Mutating a nanobody against pyruvate kinase

Target, a sequence from a gammaproteobacterial pyruvate kinase: RRDLAFGLELGVDWVALSFVQRPEDIDEARGLIGDKAFLMAKIEKPSAVSAIEAIAERADAILVARGDLGVEVPAESVPGIQKRIVQVCRQLGKPVVVAT

Starting binder, a 125-residue nanobody: DVQLVESGGGLVNPGGSLRLSCAASGRTFSISSMGWFRQAPGKEREFVVAIAWNGFTFDAVSLEGRFTISRDNAKNTVYLQINSLRPEDTAVYYCASDLLGAGVITNDPSDYDYWGQGTLVTVSS

Here is the predicted structure of the unmutated complex.
Amino acid sequence: RRDLAFGLELGVDWVALSFVQRPEDIDEARGLIGDKAFLMAKIEKPSAVSAIEAIAERADAILVARGDLGVEVPAESVPGIQKRIVQVCRQLGKPVVVAT
Amino acid sequence: DVQLVESGGGLVNPGGSLRLSCAASGRTFSISSMGWFRQAPGKEREFVVAIAWNGFTFDAVSLEGRFTISRDNAKNTVYLQINSLRPEDTAVYYCASDLLGAGVITNDPSDYDYWGQGTLVTVSS
Repeated sequence: RRDLAFGLELGVDWVALSFVQRPEDIDEARGLIGDKAFLMAKIEKPSAVSAIEAIAERADAILVARGDLGVEVPAESVPGIQKRIVQVCRQLGKPVVVAT
Repeated sequence: DVQLVESGGGLVNPGGSLRLSCAASGRTFSISSMGWFRQAPGKEREFVVAIAWNGFTFDAVSLEGRFTISRDNAKNTVYLQINSLRPEDTAVYYCASDLLGAGVITNDPSDYDYWGQGTLVTVSS
């Protein structure tokens, strides 16, 4: 899993937030973190996929958790979901990491 | 390899405070991210708070700052201060470590490599 190493800036603190479902989950975590660390949202829940644009706007980076996502949705739909997430992140200028 | 041993659990009255310790041994503690998790009977392991190697901390929003982590690298020890204890805080508390982080804290128990055996905290009702 860590061999899919984040292309993240070293020397800066990051919070990798799992179990994200709604954009408000990002807002809550940001309230605790402030500007002291970057926030990466792990996308593993169907509700997060539905709200990906709003989540990606709020987060500093996105992690596509393919393994966990495959448990929540049919495995054949994961590649399409991944493509949409990557496209949204590209449009917003946000780093995206895909993890298995 | 890292070995983690929690201590300081016990029976506490509601509204009380308790300080848990996690003694680490083995590989380099000072470069690890450390976390506290808890598991109530019949429930999944829940994130409480974590601390990065450089002292940056992140705690669970739902716990409203009642849980404070600190570390003493000279003693290879992490502490969890629990204030305003409530009956719903009754759980086994686990210390966890992630040695391969690049300054990343995570609230996902699957991202932690090493775990202690846990210490029981019981808040009387």

The site includes a target strand running from Asp13 to Leu17, followed by a loop bearing Ser18 and Phe19. Around it lie helices carrying Leu4 and Leu8, and Ala29, Leu32 and Ile33, with the charged Lys36, Lys42 and Glu44 nearby. Residues are numbered sequentially along each chain, without an antibody numbering scheme.

All structures and binding effects described here are computed, not measured. Each mutant is made from the current lead, the best design so far, and compared with it. The first lead is the starting binder, which cannot be placed on the target with confidence.

1. If the binder is mutated by G103R and N107W, it is predicted to bind the target less strongly. Both mutations put bulky side chains into CDR3, its third binding loop. Neither version has a reliable position on the target, so no contact can explain the difference. The starting binder remains the lead.

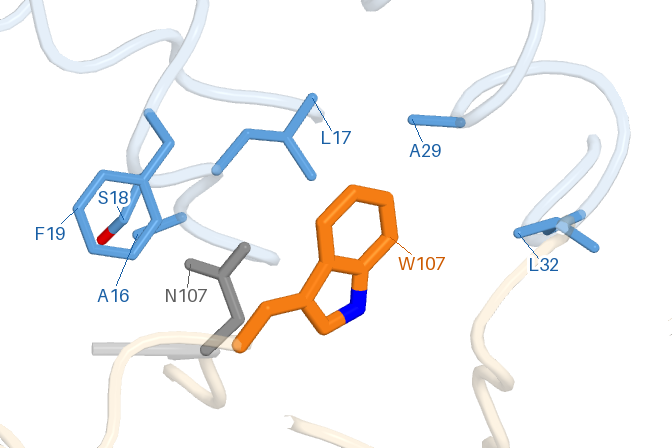
N107W near target residues Ala16 to Phe19, with the old side chain in gray, the new one in orange and the target's residues in blue. These views use one predicted model apiece and draw its polar contacts as dashes; some don't hold up in repeat predictions, and the text doesn't count them.

2. If the binder undergoes A52T and I105V, its complex with the target is expected to form more readily. A defined interface now appears. Thr52 in CDR2 rests against the target's Asp13. Val105 in CDR3 lies against the target's Val15 and forms backbone hydrogen bonds with Trp14 and Ala16, as neighboring strands do in a β-sheet. The shorter valine may let the backbones approach, although either mutation could be responsible. Both are carried forward.

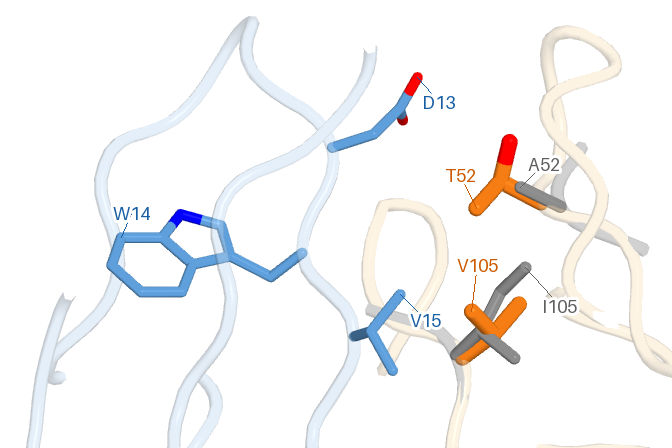
I105V and A52T with the target's Asp13, Trp14 and Val15.

3. Predicted affinity following V104I and D113W, with the current lead as reference, decreases. The binder's Val104 touches the target's Leu8 and Trp14, whereas isoleucine touches Leu4 and Leu8. The extra carbon seems to shift the hydrophobic packing without improving it. Position 113, also in CDR3, has no lasting contact as either residue, though an indirect effect is possible. The lead is unchanged.

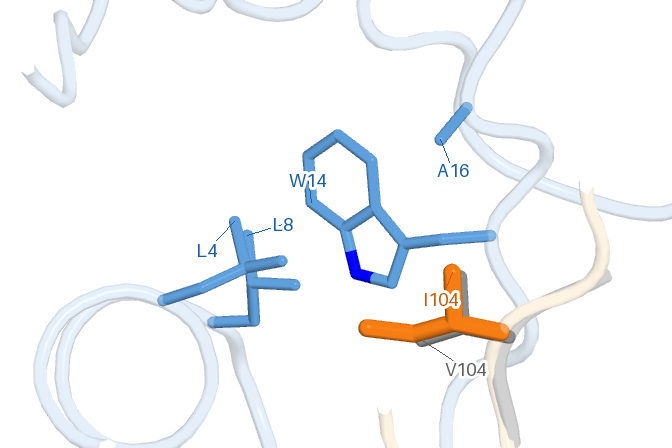
V104I among the target's Leu4, Leu8, Trp14 and Ala16.

4. Carrying F56G and V104Y, the binder is predicted to be much weaker than the current lead. In the lead, Phe56 of CDR2 nestles among the target's Asp13, Val15, Ile33, Lys36 and Ala37. Glycine removes that ring entirely, while tyrosine puts a large ring where Val104 meets the target's Leu8 and Trp14. A cavity, crowding or both could explain why the mutant has no dependable binding mode. It is discarded.

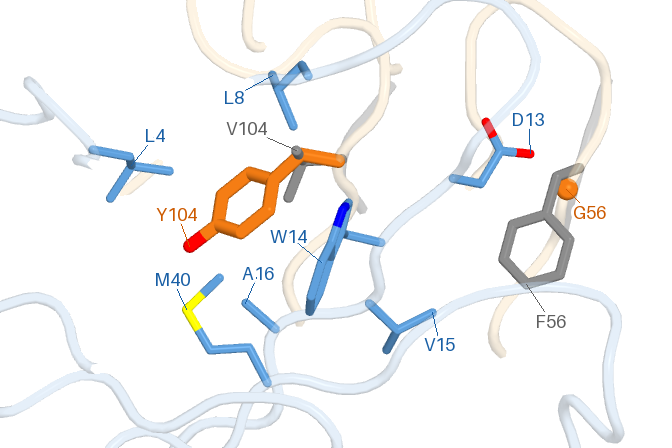
V104Y and F56G with target residues including Leu8, Asp13, Trp14 and Val15.

5. The F58Y/D108Y mutant is expected to bind far less avidly than the current lead. Phe58 of CDR2 occupies a hydrophobic patch formed by the target's Val15, Leu17, Ala29, Leu32 and Ile33, where a hydroxyl would probably lack a partner. Asp108 of CDR3 hydrogen-bonds to the target's Ser18 and forms a salt bridge with Lys42, which tyrosine cannot do. Removing its charge might ease repulsion from the target's Glu44 and Asp68, yet the complex becomes uncertain. Neither mutation is kept.

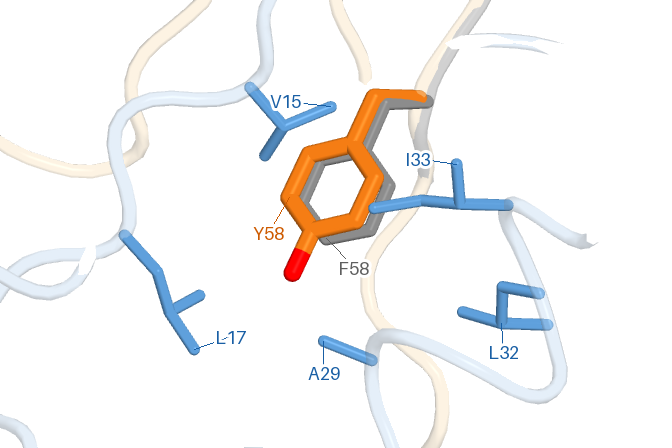
F58Y, overlaid on the earlier complex, with the target's Val15, Leu17, Ala29, Leu32 and Ile33.

6. For the D59E/A102P mutant, computed binding is stronger than that of the current lead. Position 59 in CDR2 only grazes the target's Leu32 with either acid, and position 102 in CDR3 has no persistent contact before or after. The contacts therefore do not explain the gain, though proline may stiffen the loop in a useful shape. This mutant becomes the lead.

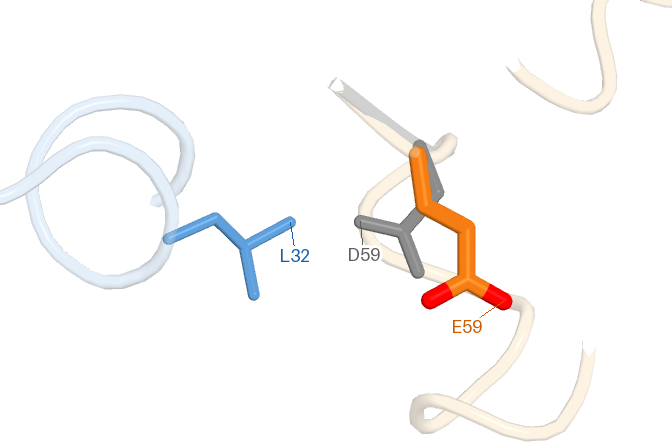
D59E beside the target's Leu32.

7. If the binder is mutated by V105M and D111Q, it is predicted to bind much less strongly. The model no longer settles on a position for it. Methionine is longer and more flexible than Val105 and may fit poorly where CDR3 pairs with the target strand. Glutamine removes the charge of Asp111, which only brushes the target's Ser18 and Lys42. The mutations cannot be judged separately, and both are dropped.

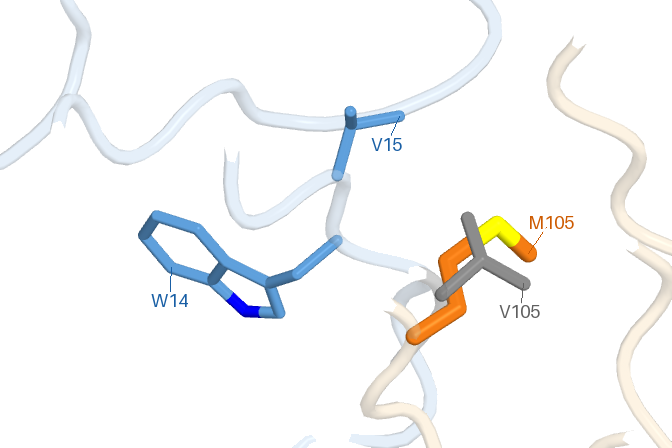
V105M, overlaid on the earlier complex, with the target's Trp14 and Val15.

8. If the binder undergoes T52I and L100T, the complex is expected to form far less readily. In the current lead, Thr52 hydrogen-bonds to the target's Asp13, and isoleucine has no hydroxyl to offer that carboxylate. Leu100 in CDR3 makes only a glancing contact with the target's Arg2. The missing hydroxyl is the more obvious suspect, but the mutant yields no trustworthy structure in which to check. The lead stands.

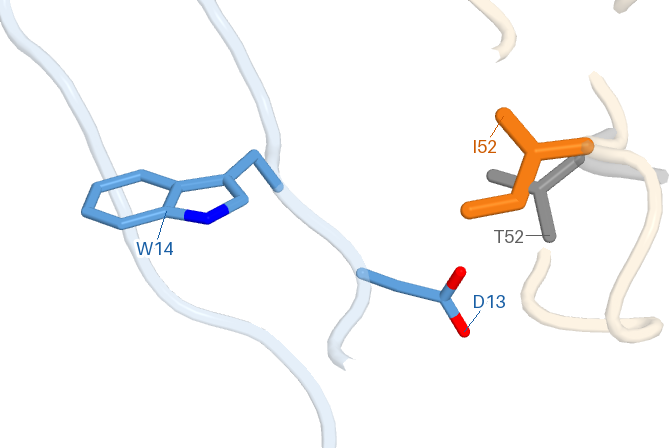
T52I, overlaid on the earlier complex, with the target's Asp13 and Trp14.

9. Predicted affinity following N54L and N107K falls sharply relative to the current lead. The binder's Asn107 lies against the target's Ser18 and hydrogen-bonds to its backbone, while Asn54 in CDR2 skims the target's Asp13. Lysine may be too long to reproduce the first contact, and leucine brings a nonpolar group toward an acid. No reliable complex emerges, and both asparagines stay.

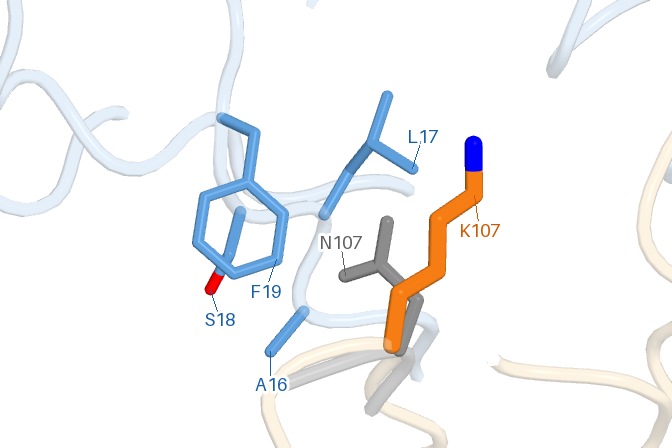
N107K, overlaid on the earlier complex, with target residues Ala16 to Phe19.

10. Carrying V105I and N107P, the binder is expected to be far weaker than the current lead. Its placement again becomes uncertain. Isoleucine restores the starting residue at the point of strand pairing. Proline removes the side-chain amide and backbone NH of Asn107, probably preventing the hydrogen bond to the target's Ser18. Either could disrupt this stretch of CDR3, and neither is retained.

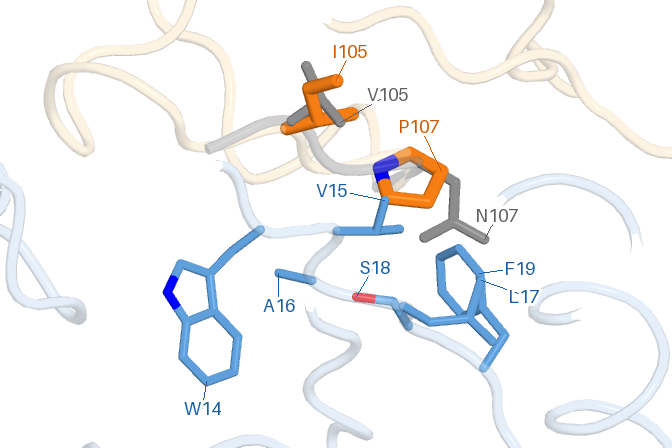
V105I and N107P, overlaid on the earlier complex, along target residues Trp14 to Phe19.

11. The F56Y/V104I mutant is predicted to bind much less avidly than the current lead. Tyr56 keeps the ring's contacts with the target's Asp13, Val15, Lys36 and Ala37 but loses Ile33, suggesting that the hydroxyl suits the hydrophobic side of this pocket poorly. Ile104 adds the target's Leu4 to Leu8 and Trp14, and the binder's Asp111 gains a salt bridge with the target's Lys42. These additions evidently do not compensate, and the mutant is set aside.

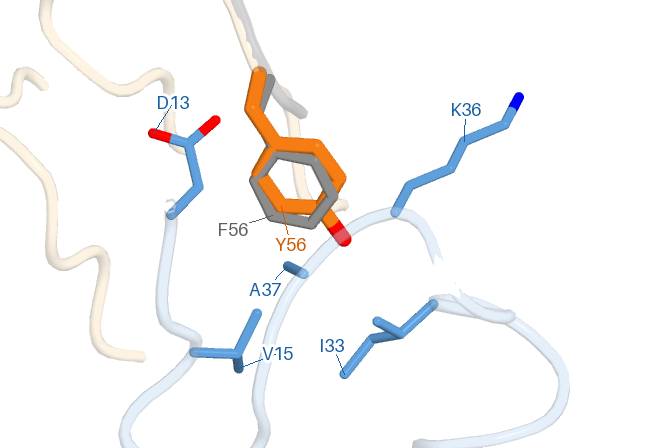
F56Y among the target's Asp13, Val15, Ile33, Lys36 and Ala37.

12. For the P102I/S110F mutant, modelled binding is weaker than that of the current lead. Neither CDR3 position holds a consistent contact before or after, and the binder's Asp111 again gains a salt bridge with the target's Lys42. The contacts leave the decline unexplained, and the lead is unchanged.

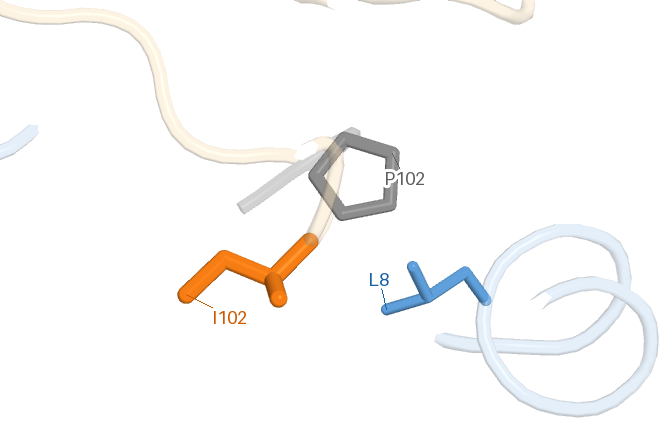
P102I near the target's Leu8, with the earlier binder overlaid on the new complex.

13. If the binder is mutated by G101L and P102K, it is predicted to bind about as strongly as before. Gly101 has only a faint contact with the target's Leu8, and neither new side chain engages the target steadily. This part of CDR3 seems tolerant, which argues against a strict need for proline at 102. The current lead is kept.

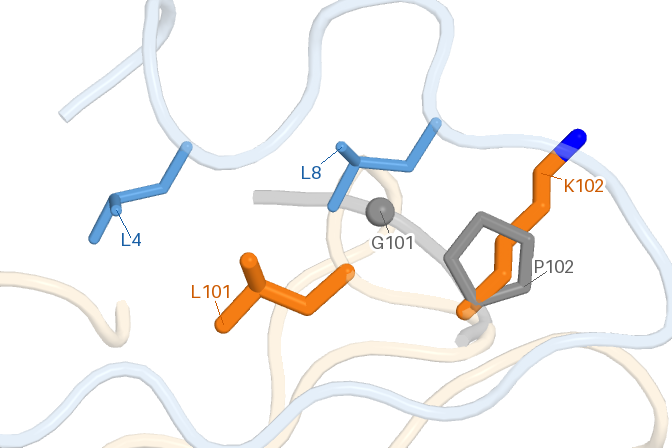
G101L and P102K near the target's Leu4 and Leu8.

14. If the binder undergoes F56Q and F58Y, the complex is expected to form much less readily. The two phenylalanines together cover the target's Val15 and Ile33 and the surrounding surface. Both replacements bring polar groups to this largely nonpolar patch, where burying them is probably costly. The mutant cannot be positioned reliably and is discarded.

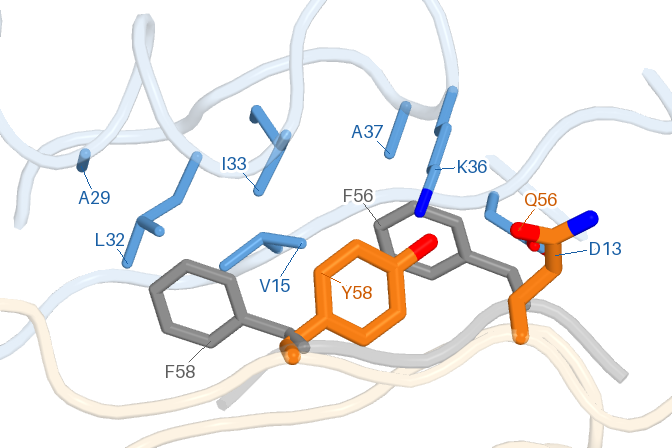
F58Y and F56Q with target residues including Val15, Leu32, Ile33 and Lys36.

15. Predicted affinity following I31T and W53R, with the current lead as reference, increases. Neither position 31 in CDR1 nor position 53 in CDR2 keeps a contact with the target in either version, so contacts give no explanation. Both mutations replace hydrophobic side chains with polar ones, which may suit positions outside the interface. Both are carried forward.

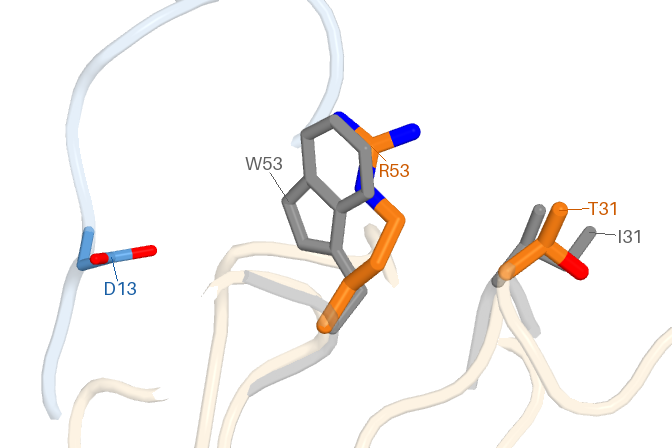
W53R and I31T with the target's Asp13.

16. Carrying F56Y and V105F, the binder is predicted to be much weaker than the current lead. The first mutation again adds a hydroxyl near the target's Ile33, and the second puts a bulky ring where Val105 meets the target's Val15. Tyr56 still allowed a defined complex in mutant 11, whereas none is found here, which casts suspicion on Phe105 without isolating it. The lead stands.

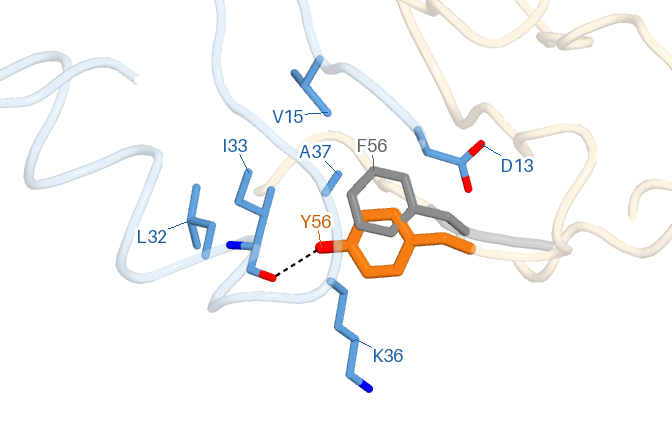
F56Y with target residues including Asp13, Val15, Ile33 and Lys36.

17. The T52S/D111E mutant is expected to bind more avidly than the current lead. Ser52 keeps the hydrogen bond to the target's Asp13 with less bulk, and the binder's Asn54 now bonds to that acid too. Asp111 pairs with the target's Arg2 in the lead, whereas the longer Glu111 pairs with Lys42. Elsewhere, the binder's Thr106 gains contact with the target's Ala16, Val104 leaves the target's Phe6, and Asp108 is no longer close to the target's Asp68. Better polar pairing plausibly underlies the gain, though neither mutation can claim it alone. This mutant becomes the lead.

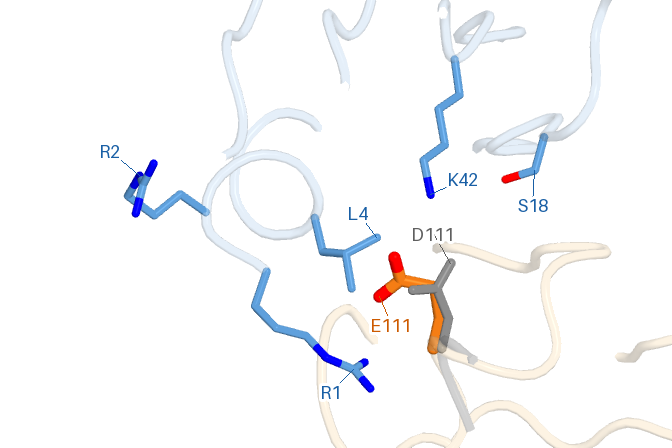
D111E with target residues including Arg2, Ser18 and Lys42.

18. For the F58L/D98N mutant, computed binding is far weaker than that of the current lead. Leucine is hydrophobic but may be too small to span the target patch from Val15 and Leu17 to Leu32 and Ile33 as Phe58 does. Asp98 in CDR3 has no regular target contact, although it could support the loop's shape. The binding mode becomes doubtful, and both mutations are dropped.

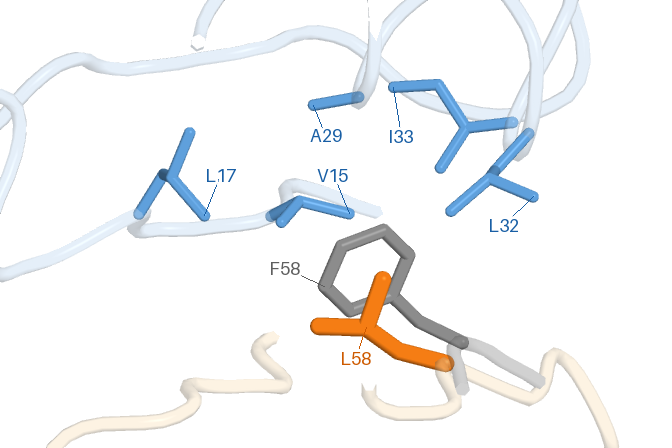
F58L against the target's Val15, Leu17, Ala29, Leu32 and Ile33.

19. If the binder is mutated by G101T and V104I, it is predicted to bind less strongly. Thr101 gains only a light touch on the target's Leu4. Position 104 loses its contact with Leu4 and turns to the target's Trp14 and Ala16. Every mutant containing Ile104 has fared worse, suggesting that valine fits better, although a second mutation was always present. The lead is unchanged.

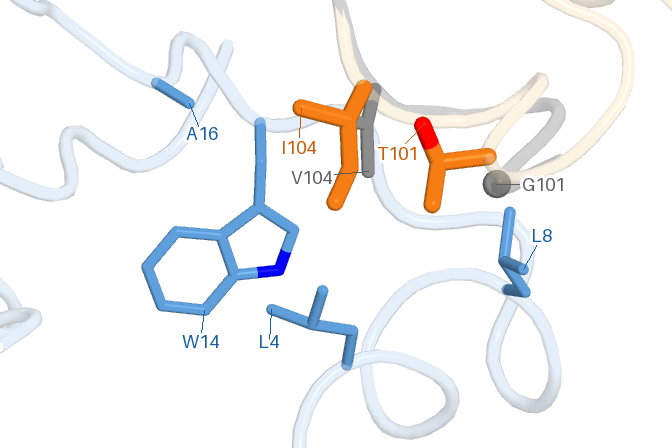
V104I and G101T with the target's Leu4, Leu8, Trp14 and Ala16.

The best design overall is mutant 17, which differs from the start by I31T, A52S, W53R, D59E, A102P, I105V and D111E. Its predicted binding is far stronger than that of the starting binder, and its interface is modelled with confidence.

Final binder: DVQLVESGGGLVNPGGSLRLSCAASGRTFSTSSMGWFRQAPGKEREFVVAISRNGFTFEAVSLEGRFTISRDNAKNTVYLQINSLRPEDTAVYYCASDLLGPGVVTNDPSEYDYWGQGTLVTVSS

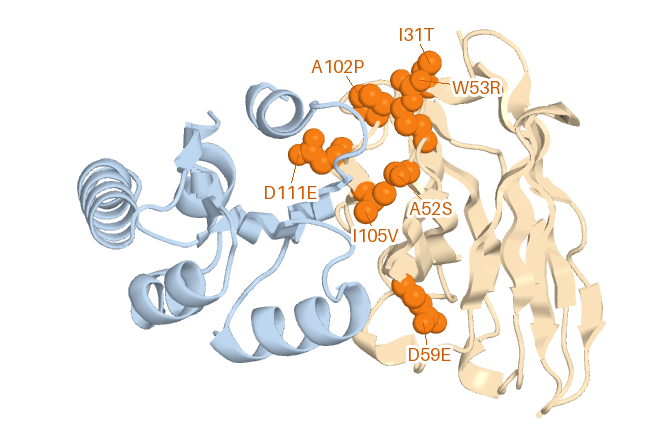
The whole final complex, with the target in pale blue, the binder in pale orange and the side chains that differ from the start as orange spheres.

The predictions favor a binder that pairs with the target's strand and covers the hydrophobic surface beside it. In CDR3, Gly103 and Val105 make backbone hydrogen bonds to the target's Trp14, and Val105 and Thr106 bond to its Ala16. Compact valines appear to suit 104 and 105. In CDR2, phenylalanines at 56 and 58 cover the patch around the target's Val15 and Ile33, with framework Val61 resting on the target's Glu28 and Leu32.

Around this core, the models favor matched polar groups: a small hydroxyl at 52 and an amide at 54 for the target's Asp13, asparagine at 107 for the backbone of its Ser18, and acids at 108 and 111 for its Lys42. The binder's Pro102 and Pro109 add contacts with the target's Leu8 and Phe19, respectively.

Because every mutant carries two mutations, these preferences remain inferences. The predictions argue against larger side chains at 104 and 105, polar or smaller ones at 56 and 58, and removing the polar groups that face the target's Asp13, Ser18 and Lys42.